# Replacing residues in a minibinder against a BON domain protein

Target: MAMSPLTDREIEELARQALRADTRVDTGEVDVHVEDGTAFLTGAVDSAAERLAVVEDLEATRGVQDVVDDLVLRNYVERTDEELREAVRHALARDMSVNLELISVEASSGRVTLTGKVDSYSEKNAAEDVAWWTSGVTEVVSHLEVEDEIPADLKD

Starting minibinder: MSEKLRLIKAFLADILGAERVQQGLRIDDIDGNTYLVRYLDEDGNEREERLSVDHDEDSDTFYIYNERNNLIDFYDREEYEALVNR

Modelled complex:
Amino acid sequence: MAMSPLTDREIEELARQALRADTRVDTGEVDVHVEDGTAFLTGAVDSAAERLAVVEDLEATRGVQDVVDDLVLRNYVERTDEELREAVRHALARDMSVNLELISVEASSGRVTLTGKVDSYSEKNAAEDVAWWTSGVTEVVSHLEVEDEIPADLKD
Amino acid sequence: MSEKLRLIKAFLADILGAERVQQGLRIDDIDGNTYLVRYLDEDGNEREERLSVDHDEDSDTFYIYNERNNLIDFYDREEYEALVNR
């Protein structure tokens, strides 16, 4: 049996549910309105990664034909490059899966560049994610190289 | 009142605005660094979040993390003073 087309209200409810199900997103400050299959996003998010996650959740919602992204990044105070660099380093130091001693962090106008060596793709992804989810970061450029000290025939 | 608690109160007041703070902002100090925050969202539903504050003594900077361990904001001494004395 073919399903009936969803109303805008029904699409809006599905979209809100998708956002609430995404544990990466703080839905309390994001608002969704749907009109003629177009989802309008307003409110504030803490990072560029959170903004992208919200948009992707809406794009995957049944019935949404287009997304208008009017979200703002909550931290609108311009940070110096050194402040942002230090913030990213502080956040990396908290992640137990990342060895900050082998990673160099540089920042320029919201762009963060990660350089250095990591022990696994898991560590590389963790470091990149920390940077992307840090308030004030607008772009991440990764030059992290995975170093495998265990020969391939011995690793799991 | 500790500096970390004062920061959390000022940070939330700035985000929520005076009206929503009056409507039901509650902050529980868990261990001096982690705070359980309860407030009403735009739809009037109660929300609960854990926020953590780290103070780096070398840079005299306060860092606010959400429960997913993402750095959501940070304040050096001057920014902290401006925020809490607003």
């Amino acid at each position: 049996m073919a399903m009936s087309p969803l109303t805008d209200r029904e699409i809006e409810e599905l979209a809100r549910q998708a956002l609430r199900a995404d544990t990466r997103v703080d839905t309390g400050e994001v608002d969704v309105h749907v009109e003629d299959g177009t989802a309008f996003l307003t409110g504030a998010v803490d990072s560029a990664a959170e903004r992208l996650a919200v948009v992707e959740d809406l794009e995957a919602t049944r019935g949404v034909q287009d997304v208008v992204d009017d979200l703002v990044l909550r931290n609108y105070v311009e940070r110096t490059d050194e402040e942002l660099r230090e913030a990213v380093r502080h956040a990396l130091a908290r992640d137990m899966s990342v060895n900050l001693e082998l990673i160099s962090v540089e920042a320029s106008s919201g762009r963060v560049t990660l350089t250095g060596k990591v022990d696994s793709y898991s560590e590389k992804n963790a470091a990149e994610d920390v940077a992307w989810w840090t308030s004030g970061v607008t772009e991440v450029v990764s030059h992290l190289e995975v170093e495998d000290e265990i020969p391939a025939d011995l690793k799991d | 009142m500790s500096e970390k608690l004062r920061l959390i109160k000022a940070f939330l007041a700035d985000i929520l605005g005076a009206e929503r703070v009056q409507q039901g902002l509650r902050i529980d100090d868990i261990d001096g660094n982690t705070y359980l925050v309860r407030y009403l969202d735009e739809d009037g539903n109660e929300r609960e979040e854990r926020l953590s504050v780290d103070h780096d003594e070398d840079s005299d900077t306060f860092y606010i993390y959400n429960e997913r361990n993402n750095l959501i904001d940070f304040y050096d001494r001057e920014e902290y003073e401006a925020l809490v004395n607003r």

The target is a BON domain-containing protein from an Armatimonadota bacterium. The site centers on its helix running through Glu83, Ala87, His90 and Arg94, flanked by loops carrying Thr23 to Glu29, Tyr76 to Thr80, and Thr134 and Ser135. All structures and binding effects here come from computation, not experiment.

Each trial modifies the reference, meaning the best design so far, initially the starting minibinder. Replaced residues always belong to the binder.

## Trial 1: glutamate in place of Arg68 and Asp73, aspartate in place of Glu79

Arg68, in a loop, hydrogen-bonds to the backbone of target Thr23 and Arg24. Asp73, on the fifth strand, and Glu79, on the third helix, form salt bridges with target Arg79. What follows from reversing one charge and resizing both acids?

Predicted affinity decreases sharply, and the binder has no reliable placement. Glutamate cannot donate arginine's hydrogen bonds, a plausible cause, though the acids may contribute.

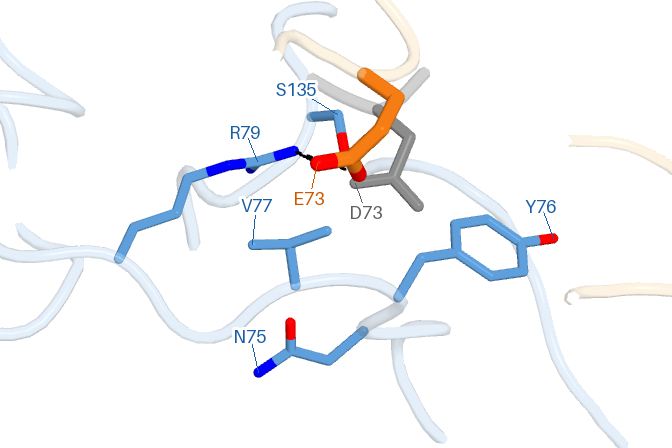
Glutamate in place of Asp73 near target Asn75 and Arg79, with the old side chain gray, the new one orange and target residues blue. Each close-up shows one of several predicted models, with close polar atoms joined by dashes; the text counts only contacts that most of the models share.

## Trial 2: tyrosine in place of Glu49, asparagine in place of Tyr65, arginine in place of Asp73

Glu49, on the third strand, lies near target Asp26, a like charge. Tyr65, on the fourth, hydrogen-bonds to target His90 and lies against Ala91 and Arg94. Asp73 pairs with target Arg79. How does this combination fare?

Predicted binding is greatly reduced, leaving the docking uncertain. Losing the ring at 65 and bringing two arginines together could each outweigh any relief near target Asp26.

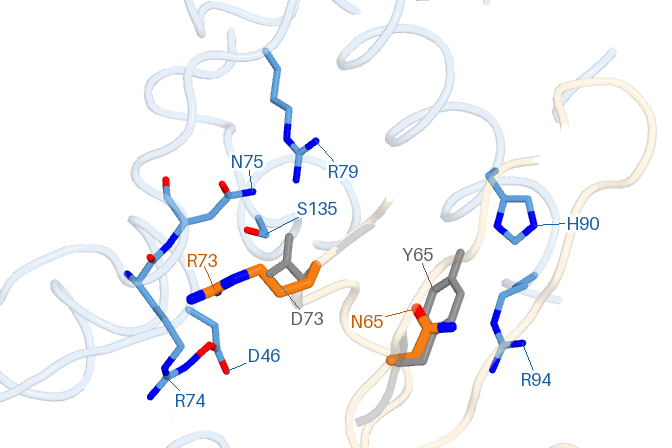
Arginine in place of Asp73 and asparagine in place of Tyr65, overlaid on the reference pose near target Arg79, His90 and Arg94.

## Trial 3: leucine in place of Arg20, aspartate in place of Glu42, serine in place of Phe74

Target Glu29 forms a salt bridge with Arg20, on the binder's second helix, and lies near loop residue Glu42. Phe74, on the fifth strand, rests against target Arg79, Glu83 and Ala87. What do smaller side chains do here?

There is a large decrease in predicted affinity, and no dependable complex emerges. The lost salt bridge and the lost aromatic surface are both suspects.

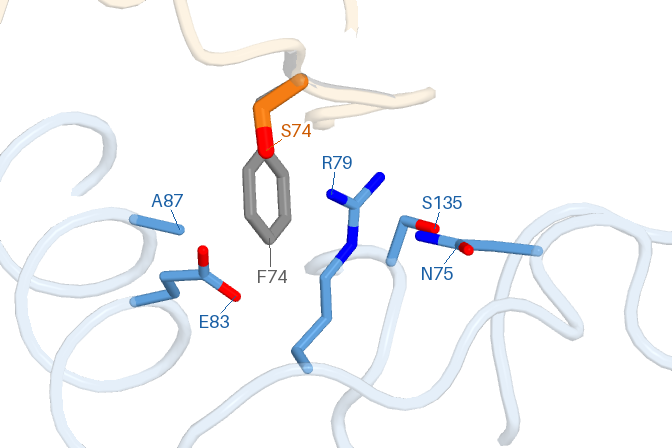
Serine in place of Phe74, overlaid on the reference pose near target Arg79, Glu83 and Ala87.

## Trial 4: lysine in place of Arg68

Arg68 touches target Arg24 and bonds to the backbone there and at Thr23. Can another positive side chain do the same job?

Predicted binding is much reduced, with no trustworthy pose. Charge alone seems insufficient: arginine's flat guanidinium group can reach several backbone oxygens in a way that lysine's amine may not.

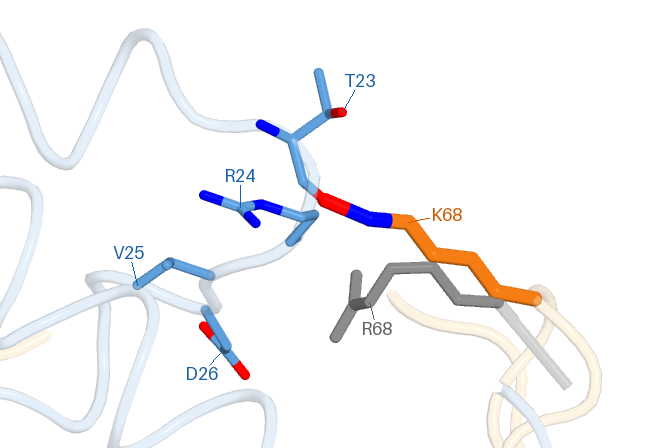
Lysine in place of Arg68 beside target Thr23 and Arg24.

## Trial 5: proline in place of Leu25, arginine in place of Asp54, glutamate in place of Asp73

Leu25, in a loop, has no lasting target contact. Asp54, on the third strand, touches target His90 and pairs with Arg94, while Asp73 bonds to target Asn75 and Arg79. What is the combined effect?

Again predicted affinity decreases steeply, and the binder's position is unresolved. Arg54 would face a like charge in target Arg94, but proline's rigidity or the longer acid could also be responsible.

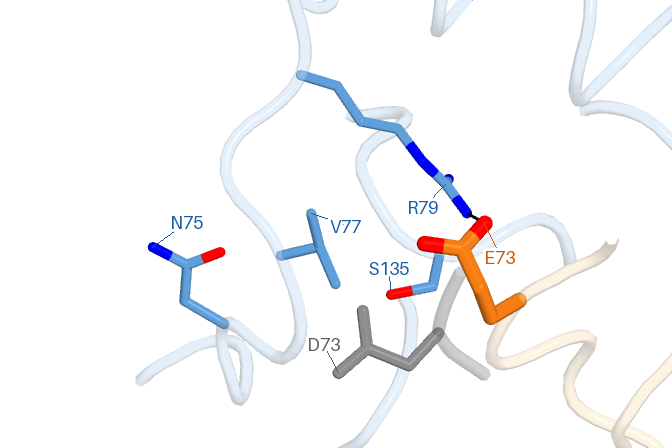
Glutamate in place of Asp73 near target Asn75 and Arg79.

## Trial 6: leucine in place of Arg20, glutamate in place of Phe74, tyrosine in place of Glu79

Arg20 and Glu79 pair with target Glu29 and Arg79 respectively, and Phe74 lies against target Glu83 and Ala87. How does the interface respond to this redistribution of charge?

Predicted binding is severely reduced, without a credible docked arrangement. Both salt bridges are given up, and Glu74 would put an acid beside target Glu83; any of these might matter.

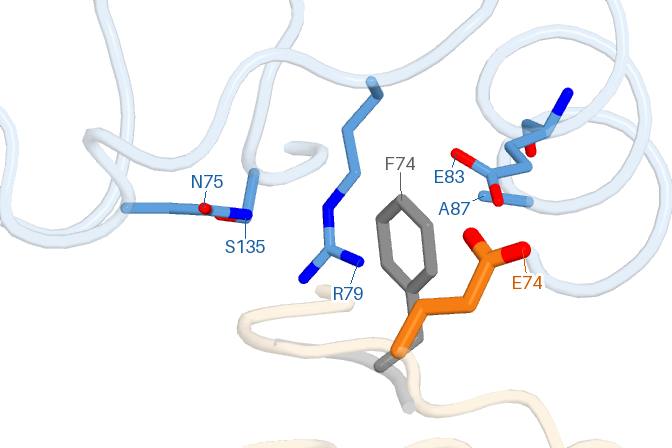
Glutamate in place of Phe74, overlaid on the reference pose near target Arg79, Glu83 and Ala87.

## Trial 7: glutamine in place of Asp14 and Thr61, lysine in place of Glu79

Neither Asp14, on the first helix, nor Thr61, on the fourth strand, keeps contact with the target. Glu79 sits between attraction to target Arg79 and repulsion from Glu83. Which way does the balance move?

Predicted affinity increases, and this variant becomes the reference. Lys79 forms a salt bridge with target Glu83 and touches Val77. Gln14 meets target Tyr76, while Gln61 grazes Glu83 and Glu86. Binder Phe74 gains contact with target Leu84 but loses its backbone hydrogen bond to Arg79. Turning repulsion into attraction probably helps, although the glutamines may share the credit.

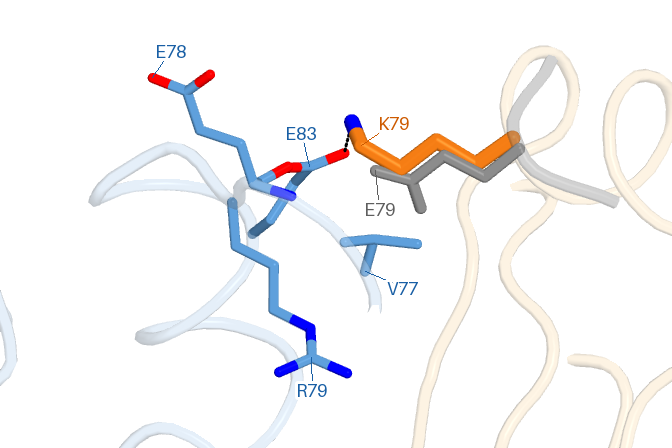
Lysine in place of Glu79 near target Val77, Arg79 and Glu83.

## Trial 8: valine in place of Ile15, asparagine in place of Asp73, methionine in place of Tyr75

Ile15, on the first helix, now touches target Tyr76. On the fifth strand, Asp73 pairs with target Arg79 and Tyr75 contacts Val77. What happens with a neutral residue at 73 and lighter ones at 15 and 75?

Predicted binding is improved, so all three replacements carry forward. Val15 still meets target Tyr76, Asn73 hydrogen-bonds to Arg79, and Met75 brushes Glu83. Binder Phe74 recovers its backbone bond to target Arg79. The strand may sit better, though no single replacement can be credited.

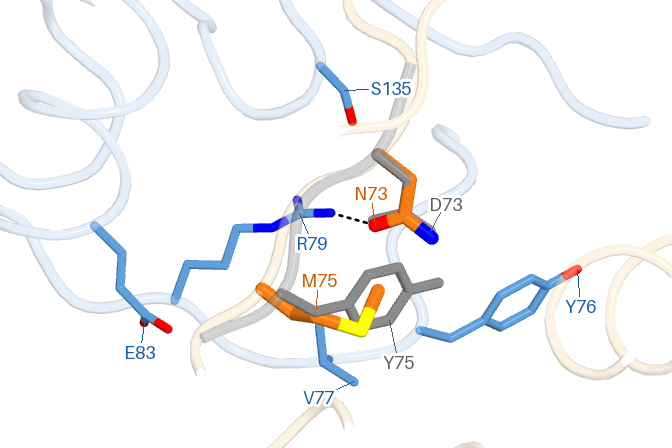
Asparagine in place of Asp73 and methionine in place of Tyr75 near target Val77, Arg79 and Glu83.

## Trial 9: methionine in place of Phe74

Phe74 nestles among target Arg79, Glu83, Leu84 and Ala87. Does another hydrophobic side chain serve there?

Predicted affinity decreases dramatically, and no convincing pose remains. This lone replacement suggests that the spot needs the shape of a flat, rigid ring as well as hydrophobicity.

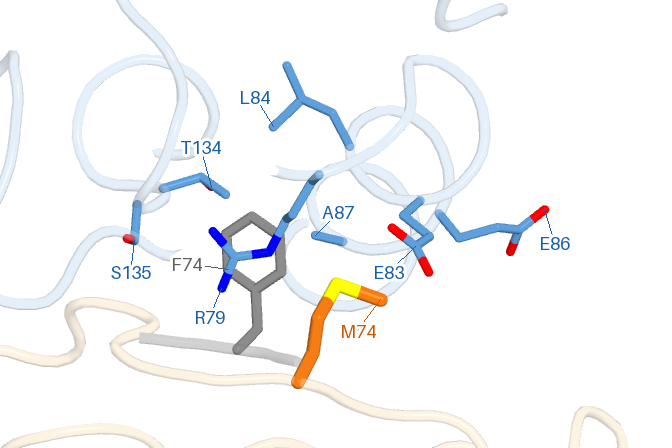
Methionine in place of Phe74 among target Arg79, Glu83, Leu84 and Ala87.

## Trial 10: tyrosine in place of Gln61

Gln61 lies against target Glu83. What does a larger side chain with a hydroxyl group bring?

Predicted binding is reduced. Tyr61 touches target Glu83 and hydrogen-bonds to it, while binder Asp76 stops resting against that residue. The ring may crowd its neighbors, but the contacts do not clearly explain the loss.

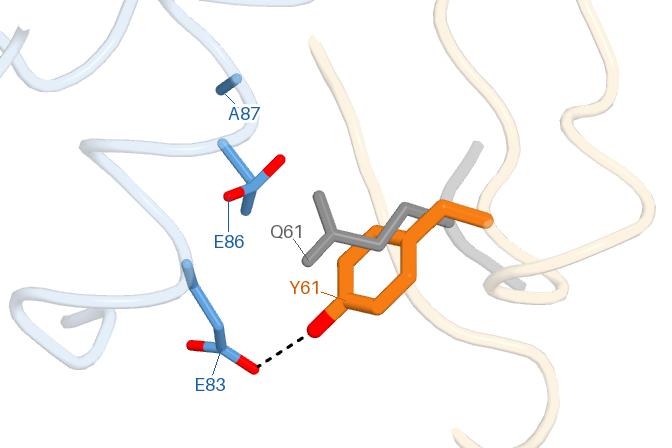
Tyrosine in place of Gln61 near target Glu83, Glu86 and Ala87.

## Trial 11: isoleucine in place of Val15, tryptophan in place of Tyr63, asparagine in place of Asp76

Val15 touches target Tyr76, and Tyr63, on the fourth strand, covers target Ala87 and His90. Asp76, on the fifth, bonds through its backbone to target Glu83 despite their like charges. How do added bulk and one less acid combine?

The decrease in predicted affinity is large. Ile15 additionally reaches target Arg74, and Asn76 hydrogen-bonds to Glu83, but Trp63 touches only His90. Binder Asp54 trades its hydrogen bond to target His90 for a salt bridge with Arg94. Tryptophan may fit poorly against the helix, though it is not tested alone.

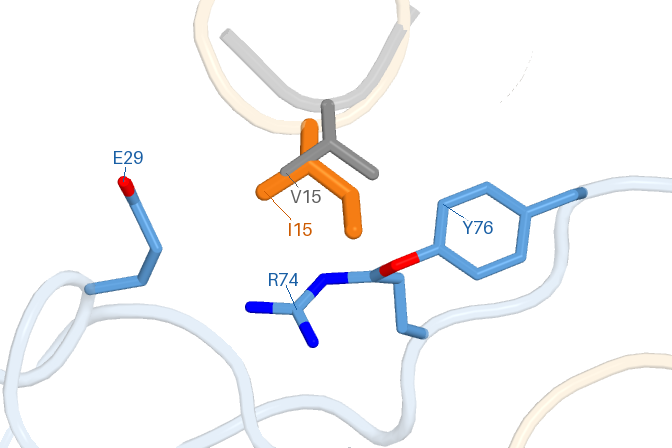
Isoleucine in place of Val15 near target Arg74 and Tyr76.

## Trial 12: serine in place of Asp76

Asp76 still holds its negative charge close to target Glu83. What does a small hydroxyl side chain change?

Predicted affinity increases, making this the new reference. Ser76 hydrogen-bonds to target Glu83. Binder Asp56 and Ser59 now touch target His90 and Glu86 respectively, and binder Gln61 bonds to the backbone of target Glu83. Removing the repulsion probably lets the sheet settle against the helix. Asparagine also removed it in trial 11, where the other replacements may have masked a benefit.

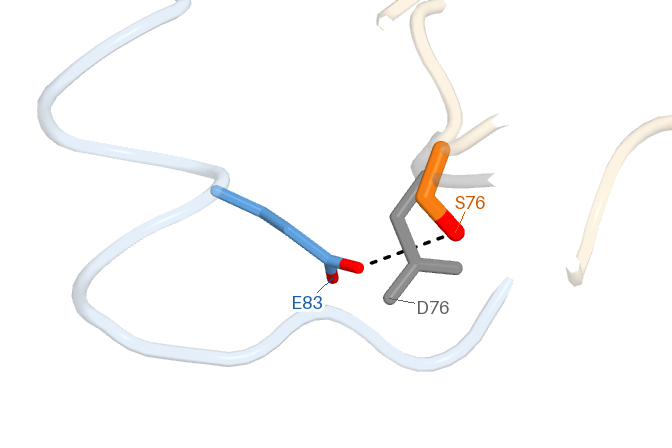
Serine in place of Asp76 beside target Glu83.

## Trial 13: glycine in place of Asp43, lysine in place of Arg68, serine in place of Phe74

Asp43, in a loop, has no persistent target contact. Arg68 bonds to the backbone of target Thr23, and Phe74 now also touches target Ser135. How does the current reference take these replacements?

Predicted binding is reduced. Gly43 stays clear of the target, and Lys68 touches target Thr23 and Arg24 without the hydrogen bond. Ser74 bonds to target Arg79 but loses the ring's packing, a likely cost. A pose survives, unlike in trials 3 and 4, perhaps because the intervening replacements support it.

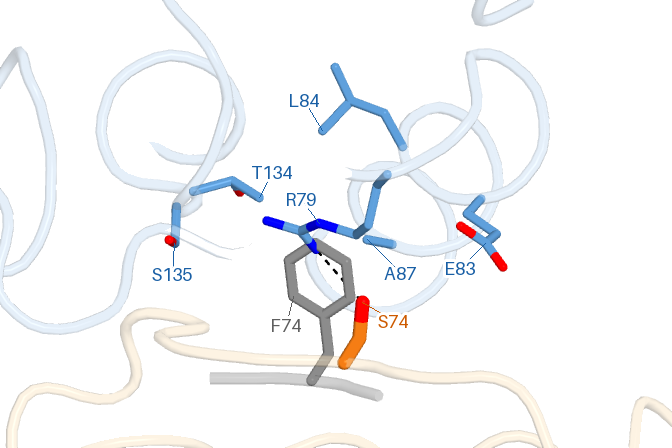
Serine in place of Phe74 near target Arg79, Leu84 and Ala87.

## Trial 14: asparagine in place of Asp56, leucine in place of Tyr63, tyrosine in place of Phe74

Asp56, on the third strand, touches target His90, as does Tyr63. Phe74 sits beside target Leu84 and Ala87. What results from dropping a charge and a ring while adding a hydroxyl?

Predicted affinity decreases heavily, with no well-defined complex. Leucine may cover the helix poorly, or the hydroxyl at 74 may lack room; this trial cannot separate the causes.

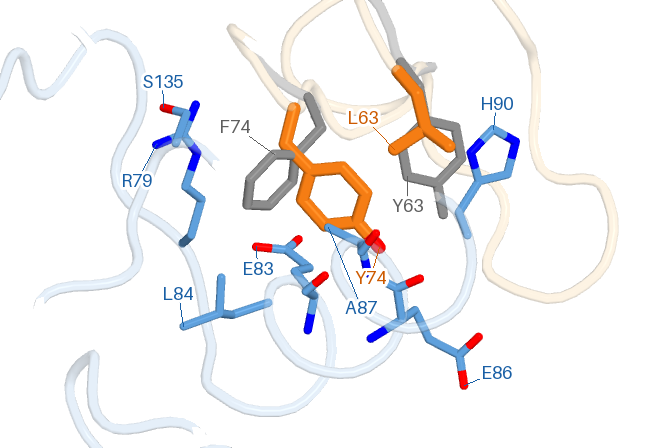
Tyrosine in place of Phe74 and leucine in place of Tyr63, overlaid on the reference pose near target Leu84, Ala87 and His90.

## Trial 15: aspartate in place of Arg68, valine in place of Leu71, tyrosine in place of Asn73

Arg68 holds target Thr23, and Asn73 bonds to target Arg79. Leu71, in a loop, contacts target Ala87, Ala91 and Thr134 and pairs backbone to backbone with Ser135. How does reshaping this stretch work out?

Predicted binding is strongly reduced. Asp68 only skims target Thr23. Val71 keeps target Thr134 and Ser135 but misses both alanines, and Tyr73 touches target Tyr76 without bonding to Arg79. These losses probably add up.

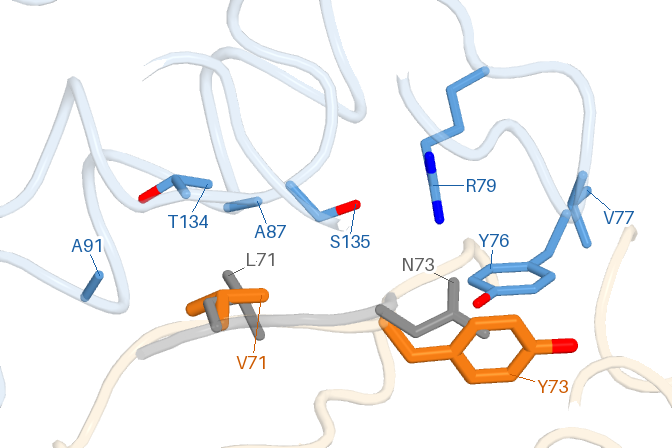
Valine in place of Leu71 and tyrosine in place of Asn73 near target Arg79, Ala87 and Thr134.

## Trial 16: lysine in place of Phe74

Phe74's target neighbors include acidic Glu83, basic Arg79, and nonpolar Leu84 and Ala87. What does a positive charge do among them?

A major decrease in predicted affinity follows, and the docking becomes unreliable. Like methionine, lysine lacks the ring's shape, and its charge may be poorly tolerated near target Arg79.

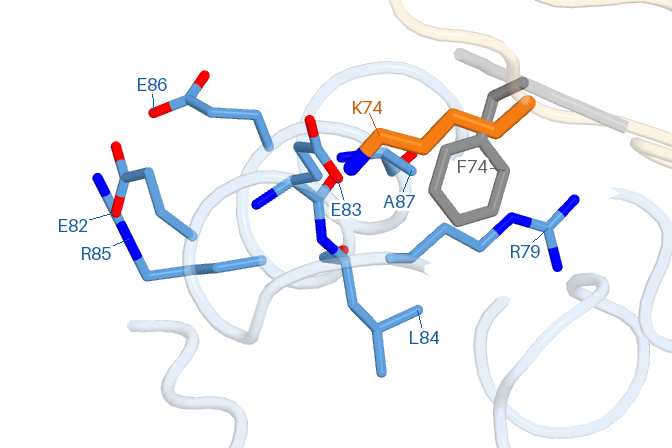
Lysine in place of Phe74, overlaid on the reference pose near target Arg79, Glu83 and Leu84.

## Trial 17: isoleucine in place of Gly24, serine in place of Glu42, aspartate in place of Ser59

All three lie in loops. Gly24 makes no regular target contact, Glu42 is near target Asp31, and Ser59 touches target Glu86. What comes of removing one acid and adding another?

Predicted binding is reduced. Ile24 and Ser42 stay off the target, Asp59 brings a like charge to target Glu86, and binder Phe74 loses contact with target Ser135. The new repulsion is a plausible cause, as is the loss of glycine's flexibility.

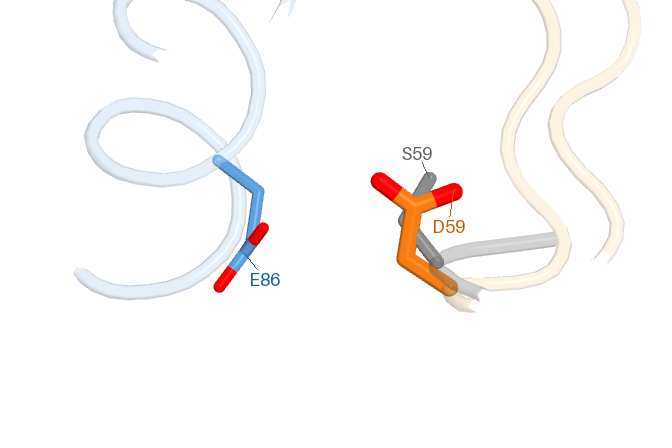
Aspartate in place of Ser59 beside target Glu86.

## What this target wants from a binder

The best design is the reference from trial 12: MSEKLRLIKAFLAQVLGAERVQQGLRIDDIDGNTYLVRYLDEDGNEREERLSVDHDEDSDQFYIYNERNNLINFMSREKYEALVNR

It carries Gln14, Val15, Gln61, Asn73, Met75, Ser76 and Lys79. Its predicted binding is greatly improved over the start, and its interface is modelled with confidence.

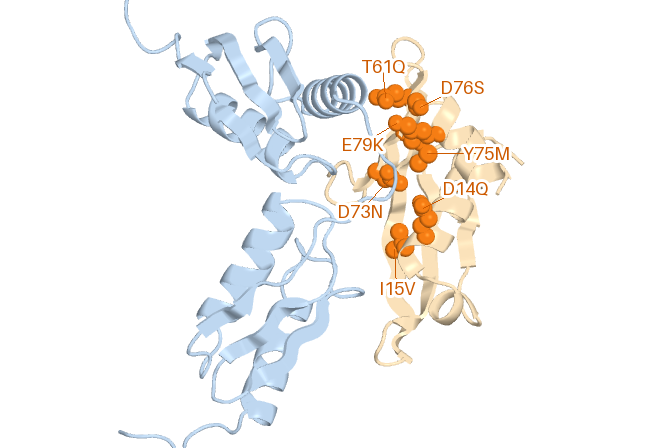
The final complex, with the target pale blue, the binder pale orange and side chains that differ from the start as orange spheres.

The predictions favor phenylalanine at binder position 74, against target Leu84 and Ala87, and arginine at 68, bonding to the backbone of target Thr23. Single replacements support both. Tyr63, Tyr65 and Leu71 cover the target helix from Ala87 to Arg94 and appear worth keeping, though they are changed only in combinations.

Around target Glu83, the predictions favor neutral hydrogen-bonding or positive side chains: serine at binder position 76 and, with less direct evidence, glutamine at 61 and lysine at 79. Asparagine at 73 suits target Arg79, while binder Gln14 and Val15 cover target Tyr76. They disfavor acids facing target Glu83 or Glu86, extra aromatic bulk at binder positions 61 and 63, and even seemingly conservative replacements at 68 and 74.